# Mutating a minibinder against a DUF3861 protein

The target is a DUF3861 domain-containing protein from Rheinheimera sp.

Target sequence: MQHHYRVQLQKLDDSAAVLQFDCQNHDDIFAILARSQGKLKLTETEHQALIVGLKLFSEVMMQHRKEELFKEFQPHFKQFIGHLKRTVRGSGPEVSE

Starting binder: RSLRERVLSEIKDEDDRRMAAEMFDELTEEEEELMEEYIKGVGGEEIFVAVFFFQFYLLIVNQ

This is the structural model for those sequences.
């Protein structure tokens, strides 16, 4: 199932500097944000930027994964996602700190 | 035929197939059931992409 989003980037010190675009994603990004909240050692805004950034980037990267720009990076991205997964699991059920 | 065998047989690229195999090896039985629903109706070149995004999806729902 595809999820559809409208992304708006507004520069805070220049109200005329706005970027808006529509995109699709394989996942419900808001559900991911809610379920992963507090599981990474990040501030709220860092967490939001990370998850949104990863989901937007990964969608484009995977559509173009065999092209020269992305081809060599895909394995490194997979390794990063694996590490993130292990970090979240380590901080969740076992981490009482 | 297992879900793993069905999925891997559809992936033609050797590097993709190896990466998908690694992803399957890390799944629990419950996660494999979730994957079957997640990729239902997906085939051909798109199946590797779906398997990849399922790993991202798992990061969050199976804490």
């Amino acid at each position: 199932m595809q999820h559809h989003y409208r992304v708006q980037l507004q520069k805070l010190d220049d109200s005329a500097a706005v970027l808006q675009f529509d995109c699709q994603n394989h996942d419900d990004i808001f559900a991911i944000l809610a379920r992963s909240q507090g599981k990474l050692k990040l501030t709220e805004t860092e967490h939001q930027a990370l998850i949104v950034g990863l989901k937007l980037f990964s969608e484009v990267m995977m559509q173009h994964r065999k092209e020269e720009l992305f081809k060599e990076f895909q394995p490194h991205f997979k390794q990063f996602i694996g590490h993130l997964k292990r970090t979240v699991r380590g901080s969740g059920p076992e981490v009482s700190e | 035929r297992s879900l793993r065998e069905r999925v891997l047989s559809e992936i033609k690229d050797e590097d993709d197939r190896r990466m998908a195999a690694e992803m399957f090896d890390e799944l629990t039985e419950e996660e494999e059931e979730l994957m079957e629903e997640y990729i239902k109706g997906v085939g051909g070149e798109e199946i590797f992409v779906a398997v990849f995004f399922f790993q991202f999806y798992l990061l969050i729902v199976n804490q």

Every structure and outcome here is a computed view of the interface, with no laboratory measurement behind it.

## F52M

Problem: How does F52M, in binder helix 4, rate as a change to binding?

Solution: Neutral, by prediction. Methionine, like phenylalanine, lies against target M62, F77 and K78, so a flexible nonpolar chain can apparently stand in for the ring. The starting design remains the baseline.

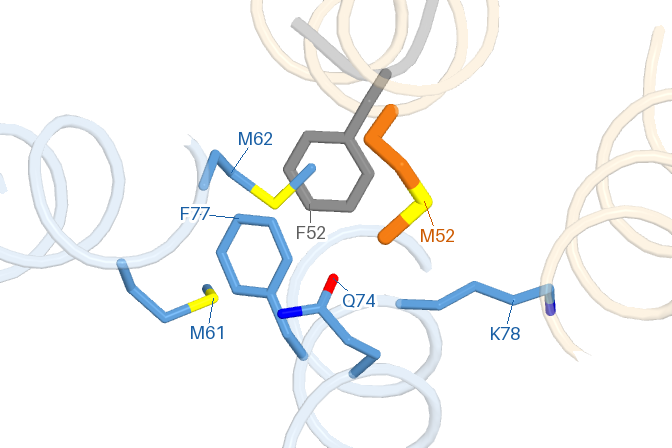
F52M, with the old side chain gray, the new one orange, and target residues including M62, F77 and K78 blue. Each close-up shows one of several predicted models, with close polar atoms joined by dashes; only those that persist from model to model count as bonds in the text.

## E22K, F48Y and F52D

Problem: Would E22K, F48Y and F52D make the binder hold the target any differently?

Solution: Yes, more weakly, as modelled. The mutant cannot be placed reliably and is dropped. In the baseline, binder E22 pairs with target K78, while binder F48 and F52 cover target M62. Reversing a charge and burying an aspartate are both plausible costs, but neither is isolated.

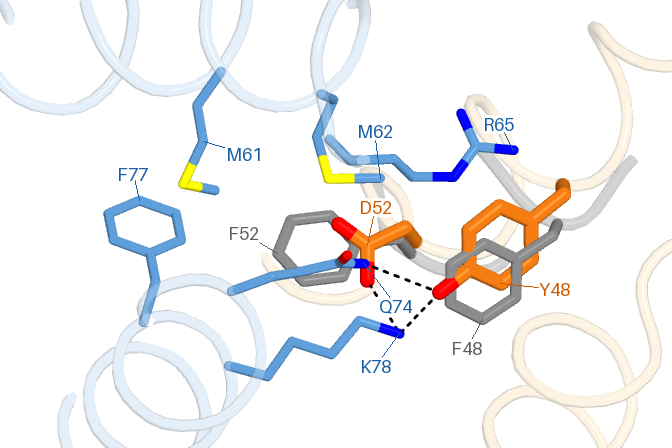
F52D and F48Y near target M62, R65, F77 and K78.

## E31F

Problem: What happens to binding in the E31F mutant?

Solution: It is predicted to fall, so the baseline stands. Binder E31, in helix 3, forms a salt bridge with target R89, and with phenylalanine there the docking becomes uncertain. A greasy side chain may be ill suited to this charged spot.

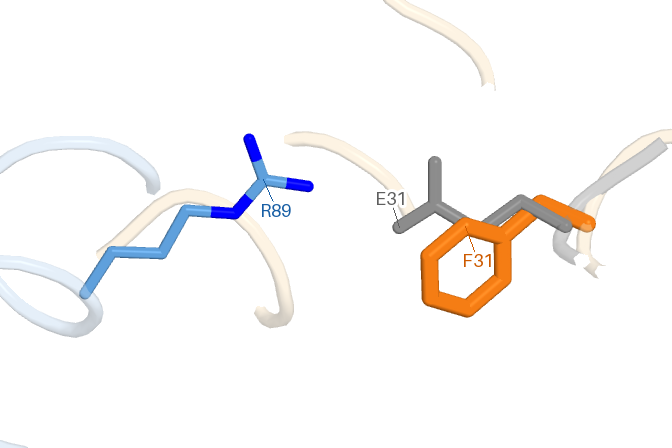
E31F beside target R89, with the mutant laid onto the earlier design's pose.

## D16S, E31S and Y57E

Problem: How would you rate D16S, E31S and Y57E together?

Solution: Neutral for predicted binding, and none is kept. Binder position 16 trades salt bridges with target R65 and K66 for a hydrogen bond to R65. Binder S31 lets go of target R89, and binder E57 sits near the like-charged target D27. The R89 bridge seems dispensable here, suggesting that E31F suffers from what it adds.

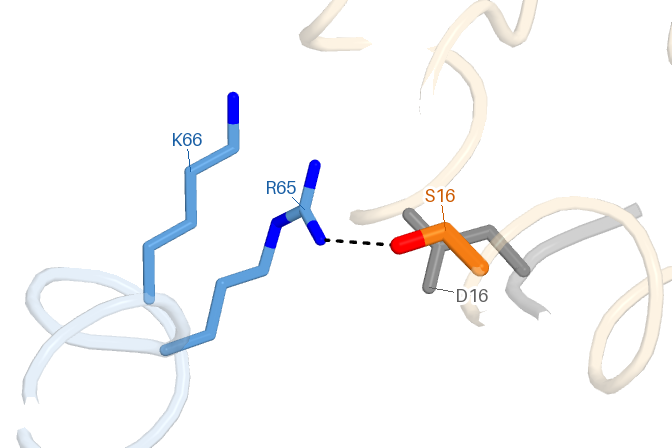
D16S beside target R65 and K66.

## L34A and F53R

Problem: Would a mutant with L34A and F53R bind any differently from the baseline?

Solution: No, predicted binding is essentially the same, and the baseline stays. Binder position 34 has no lasting target contact either way. Binder F53 rests on target H26, S58, E59 and M62, whereas arginine lies against H26, hydrogen bonds to it and pairs with E59. These polar contacts may offset the lost packing.

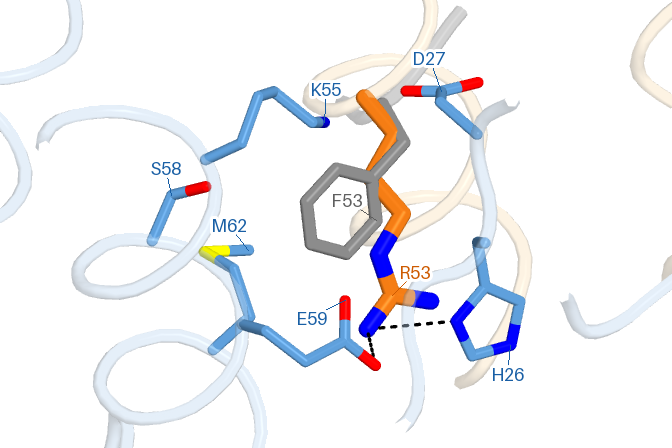
F53R among target H26, S58, E59 and M62.

## M23E and E31I

Problem: What happens to binding with M23E and E31I?

Solution: It is expected to go down. No dependable complex emerges, and both are discarded. Binder M23, in helix 2, ordinarily leans on target K78, and glutamate may be a poor substitute against lysine's hydrocarbon stem. E31I again puts a nonpolar group where the binder meets target R89. Either could be responsible.

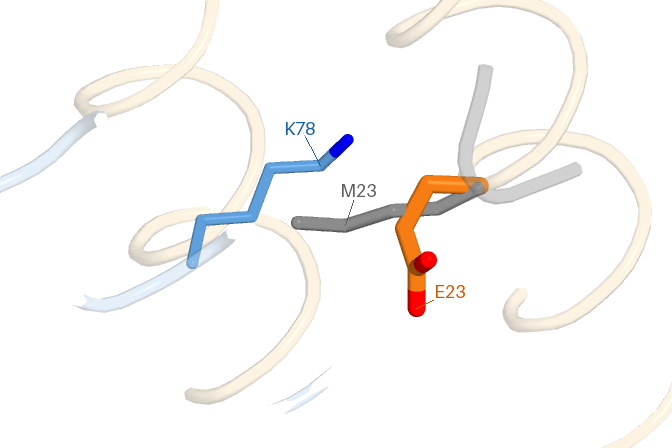
M23E beside target K78, with the mutant superimposed on the earlier design's pose.

## L59V

Problem: How does L59V rate as a change to binding?

Solution: Beneficial, by prediction, and it enters the baseline. Late in binder helix 4, valine touches target K85 and V88 just as leucine does. Meanwhile binder E22 and Q55 lose their polar links to target K78 and K85, respectively. The contacts do not explain the gain.

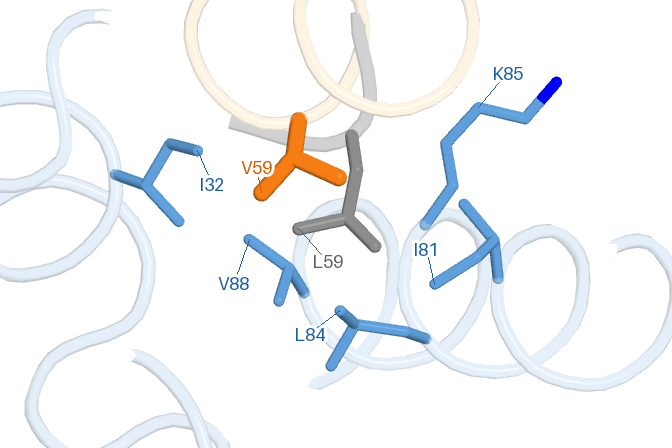
L59V near target L84, K85 and V88.

## M19L, F52M and F53R

Problem: Would M19L, F52M and F53R change how the binder holds the target?

Solution: Yes, the computed hold is weaker, with no trustworthy placement, so the baseline stands. Binder M19 normally lies on target Q74, P75 and K78, and binder F52 and F53 share target M62. Each ring has been replaced before without penalty, so losing both may be too much, though M19L could also contribute.

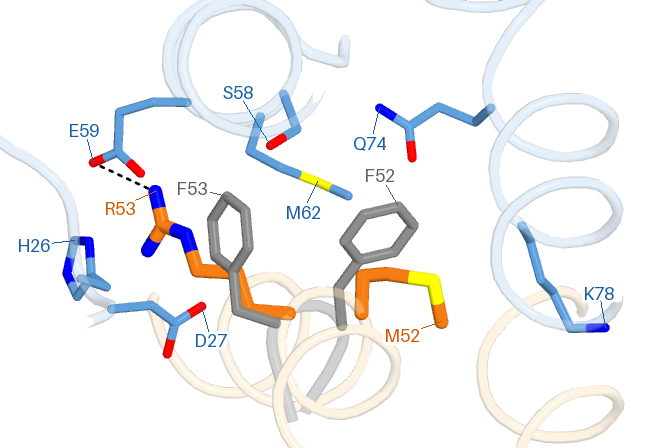
F53R and F52M near target H26, E59, M62 and K78.

## Q55Y and I60F

Problem: What happens to binding when helix 4 takes Q55Y and I60F?

Solution: It is predicted to rise, and both are kept. Binder Q55 only grazes target I81 and K85, whereas tyrosine settles against K78, I81 and G82. Binder F60 gives up target A31 and a backbone hydrogen bond to R35, but keeps I32 and reaches S36 and I51. The rings probably cover these helical surfaces more fully, though their shares cannot be separated.

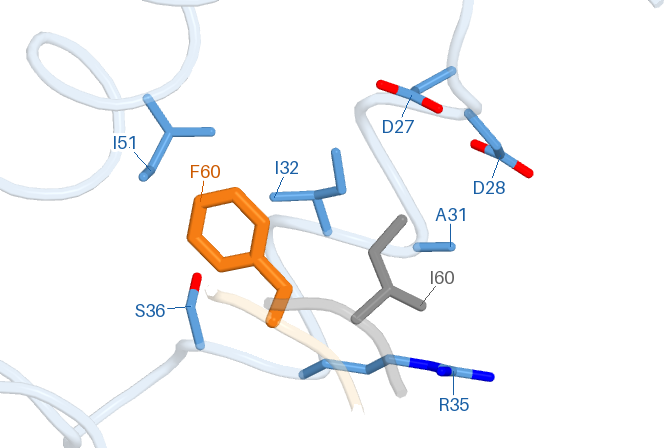
I60F among target A31, I32, R35, S36 and I51.

## N62G

Problem: How would you rate N62G, in the binder's tail?

Solution: Neutral for modelled binding, so it is left behind. Asparagine has no stable partner, and glycine merely brushes target K39 and R89. Elsewhere, gains such as binder F60 meeting target L84 may balance losses such as the hydrogen bond from binder Y38 to target D27.

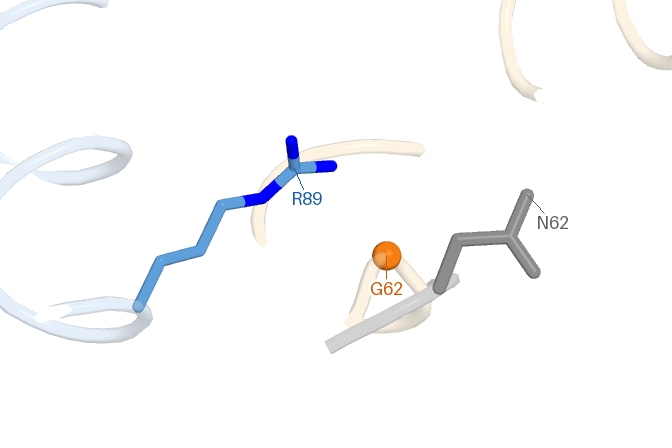
N62G near target R89.

## E26D, E29P and L58A

Problem: Would a mutant with E26D, E29P and L58A bind any differently?

Solution: Yes, more strongly, as predicted, and it becomes the baseline. Shortening the acid at binder position 26, in helix 2, moves its salt bridge from target K78 to R86. Binder position 29 makes no steady contact, and 58 only skims the target before and after. The new pairing may help, or proline may steady the start of binder helix 3, but the credit cannot be assigned.

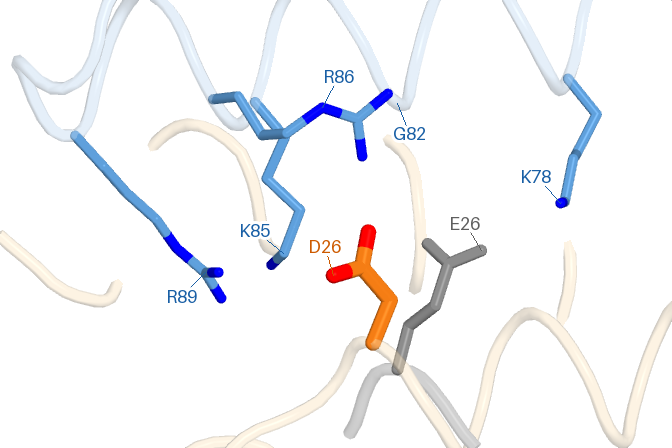
E26D near target K78, K85 and R86.

## D16R, Y38E and F56A

Problem: What happens to binding with D16R, Y38E and F56A?

Solution: It is predicted to drop sharply, and all are rejected. Binder R16 faces the like-charged target R65, and binder E38 loses tyrosine's hydrogen bond to target D27. Binder F56 nestles against target L54, K55 and I81, whereas alanine scarcely reaches I81. Repulsion, a lost bond and a cavity probably add up.

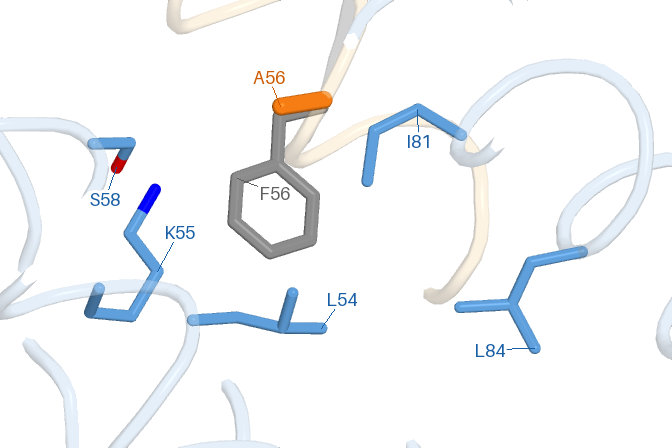
F56A near target L54, K55 and I81.

## V61E

Problem: How does V61E rate as a change to binding?

Solution: Neutral, as computed, so the baseline keeps valine. In the binder's tail, glutamate turns a glancing contact with target R35 into a salt bridge. Such pairs often yield little when exposed, because water already satisfies both charges, and that may apply here.

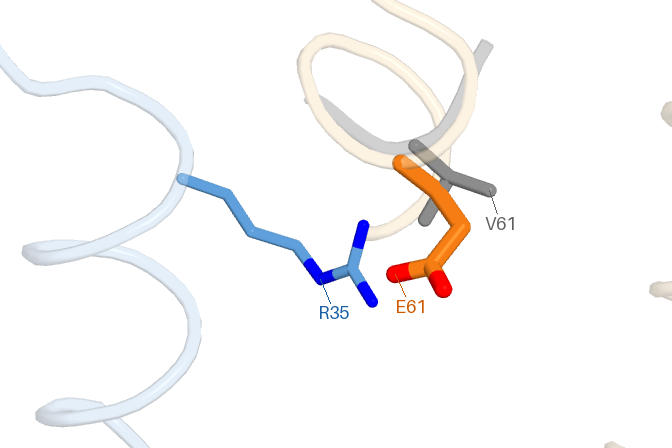
V61E beside target R35.

## F52M on the current baseline

Problem: Would F52M, made on this baseline, leave binding any different?

Solution: Yes, it is predicted to be stronger, and methionine is adopted. Here binder F52 touches target M61, M62 and F77, and methionine exchanges M61 for K78. Binder F56 and F60 also gain target I32 and L84, respectively. In the starting design, phenylalanine already reaches target K78, which may be why the same mutation is neutral there.

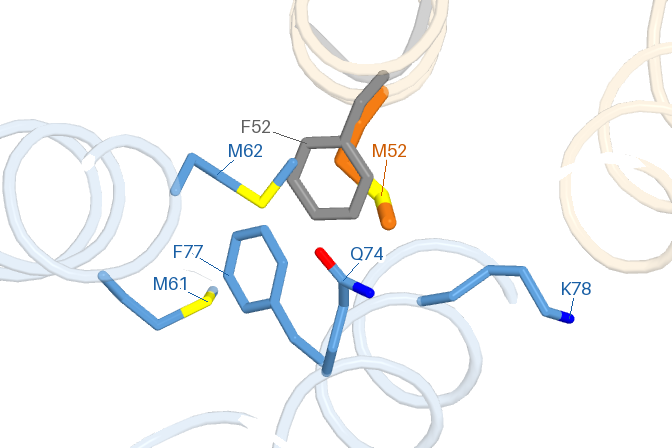
F52M among target M61, M62, F77 and K78.

## F53R and Y57Q

Problem: What happens to binding in the mutant carrying F53R and Y57Q?

Solution: It is expected to fall steeply, and neither is kept. Binder R53 again engages target H26 and E59 at the expense of S58 and M62. Binder Y57 rests on target D27 and I32, but glutamine hardly meets D27, and binder Y38 loses its hydrogen bond there too. Removing rings on neighbouring turns of helix 4 may strip away more packing than a salt bridge can repay.

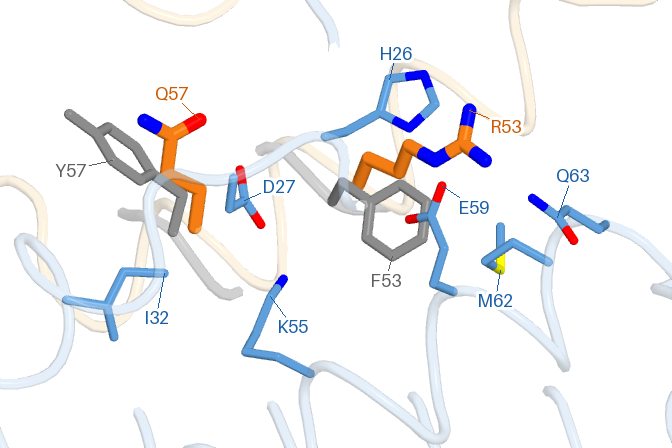
F53R and Y57Q near target H26, D27, I32, E59 and M62.

## M19L, F53R and V61E

Problem: How would you rate M19L, F53R and V61E together?

Solution: Harmful to predicted binding, so the baseline holds. Binder L19 keeps methionine's partners, and binder R53 and E61 form salt bridges with target E59 and R35. Yet binder F48, M52 and F56 part from target M62, F77 and I32, respectively. The lost nonpolar contact seems to outweigh the added charge pairs.

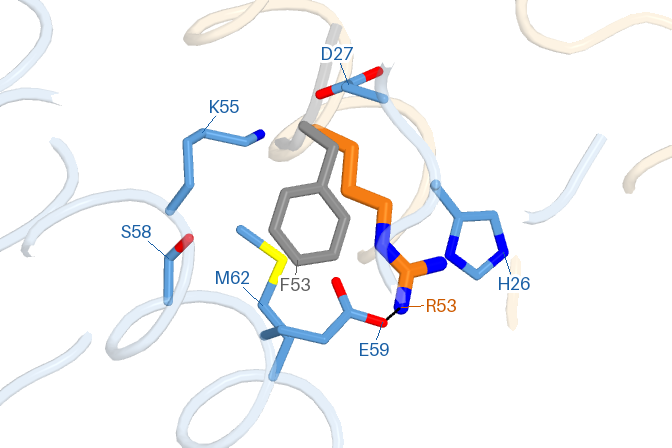
F53R beside target H26, E59 and M62.

## D16E, M19L and E22Q

Problem: Would D16E, M19L and E22Q, all in binder helix 2, alter binding?

Solution: Yes, modelled binding is stronger, and all three carry forward. Oddly, each position gives something up. Binder E16 keeps target R65 but not K66, binder L19 keeps target Q74 and P75 but not K78, and binder Q22 holds target K78 by a hydrogen bond instead of a salt bridge. The benefit may arise elsewhere, as binder D13 pairs with target K71 and binder E45 and V49 engage target R65.

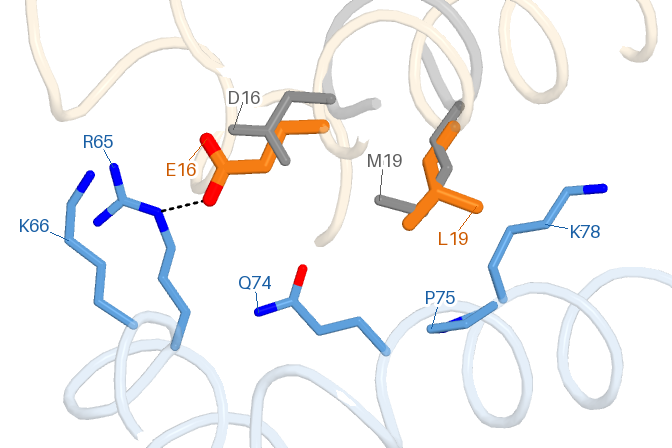
M19L and D16E near target R65, K66, Q74, P75 and K78.

## V49P and F53R

Problem: What happens to binding with V49P and F53R?

Solution: It is predicted to plunge. The mutant finds no convincing position on the target and is set aside. Binder V49 normally sits against target M62 and R65. Proline, lacking a backbone amide hydrogen, may distort helix 4 just as F53R removes another partner of target M62.

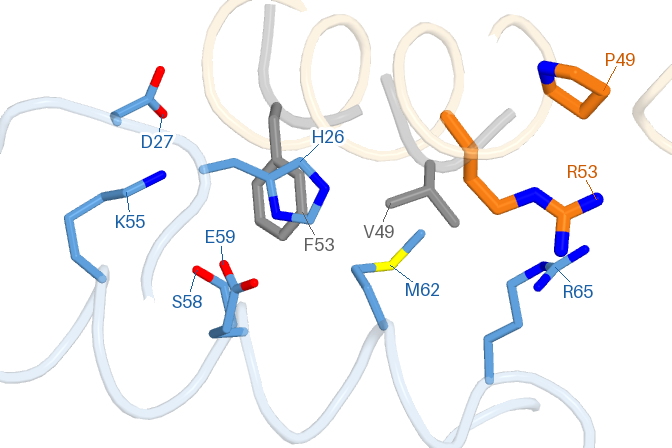
F53R and V49P, overlaid on the earlier design's pose, near target H26, E59, M62 and R65.

## What this target wants

The best design carries D16E, M19L, E22Q, E26D, E29P, F52M, Q55Y, L58A, L59V and I60F. It is predicted to bind far better than the start, with a confidently modelled interface.

Final sequence: RSLRERVLSEIKDEDERRLAAQMFDDLTPEEEELMEEYIKGVGGEEIFVAVMFFYFYAVFVNQ

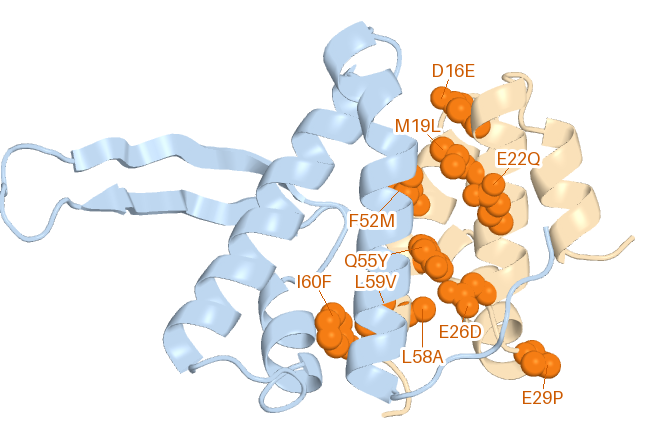
The whole final complex, with the target pale blue, the binder pale orange, and side chains that differ from the start as orange spheres.

Above all, the predictions favor a broad nonpolar face on binder helix 4. Binder F48, V49, M52 and F53 gather around target M62, with methionine preferred at 52 only in the later setting. The binder's aromatic Y55 and F56 cover target I81, its compact V59 meets target L84, K85 and V88, and its F60 spans target I32, I51 and L84.

Around that face, they favor acidic or polar partners for the target's basic residues: binder D13 for target K71, E16 for R65, Q22 for K78, and E31 for K85 and R89. Binder L19 and M23 add packing from helix 2, and binder Y38 hydrogen bonds to target D27. Individual salt bridges appear negotiable, and adding one guarantees nothing.

The predictions disfavor a greasy side chain at binder position 31. On the less direct evidence of combined mutations, they also disfavor positive charge at binder 16 or 22, acids at 23, 38 or 52, proline at 49 and alanine at 56. Binder F53 is best left aromatic, since arginine there is tolerated once but never appears in an improved mutant.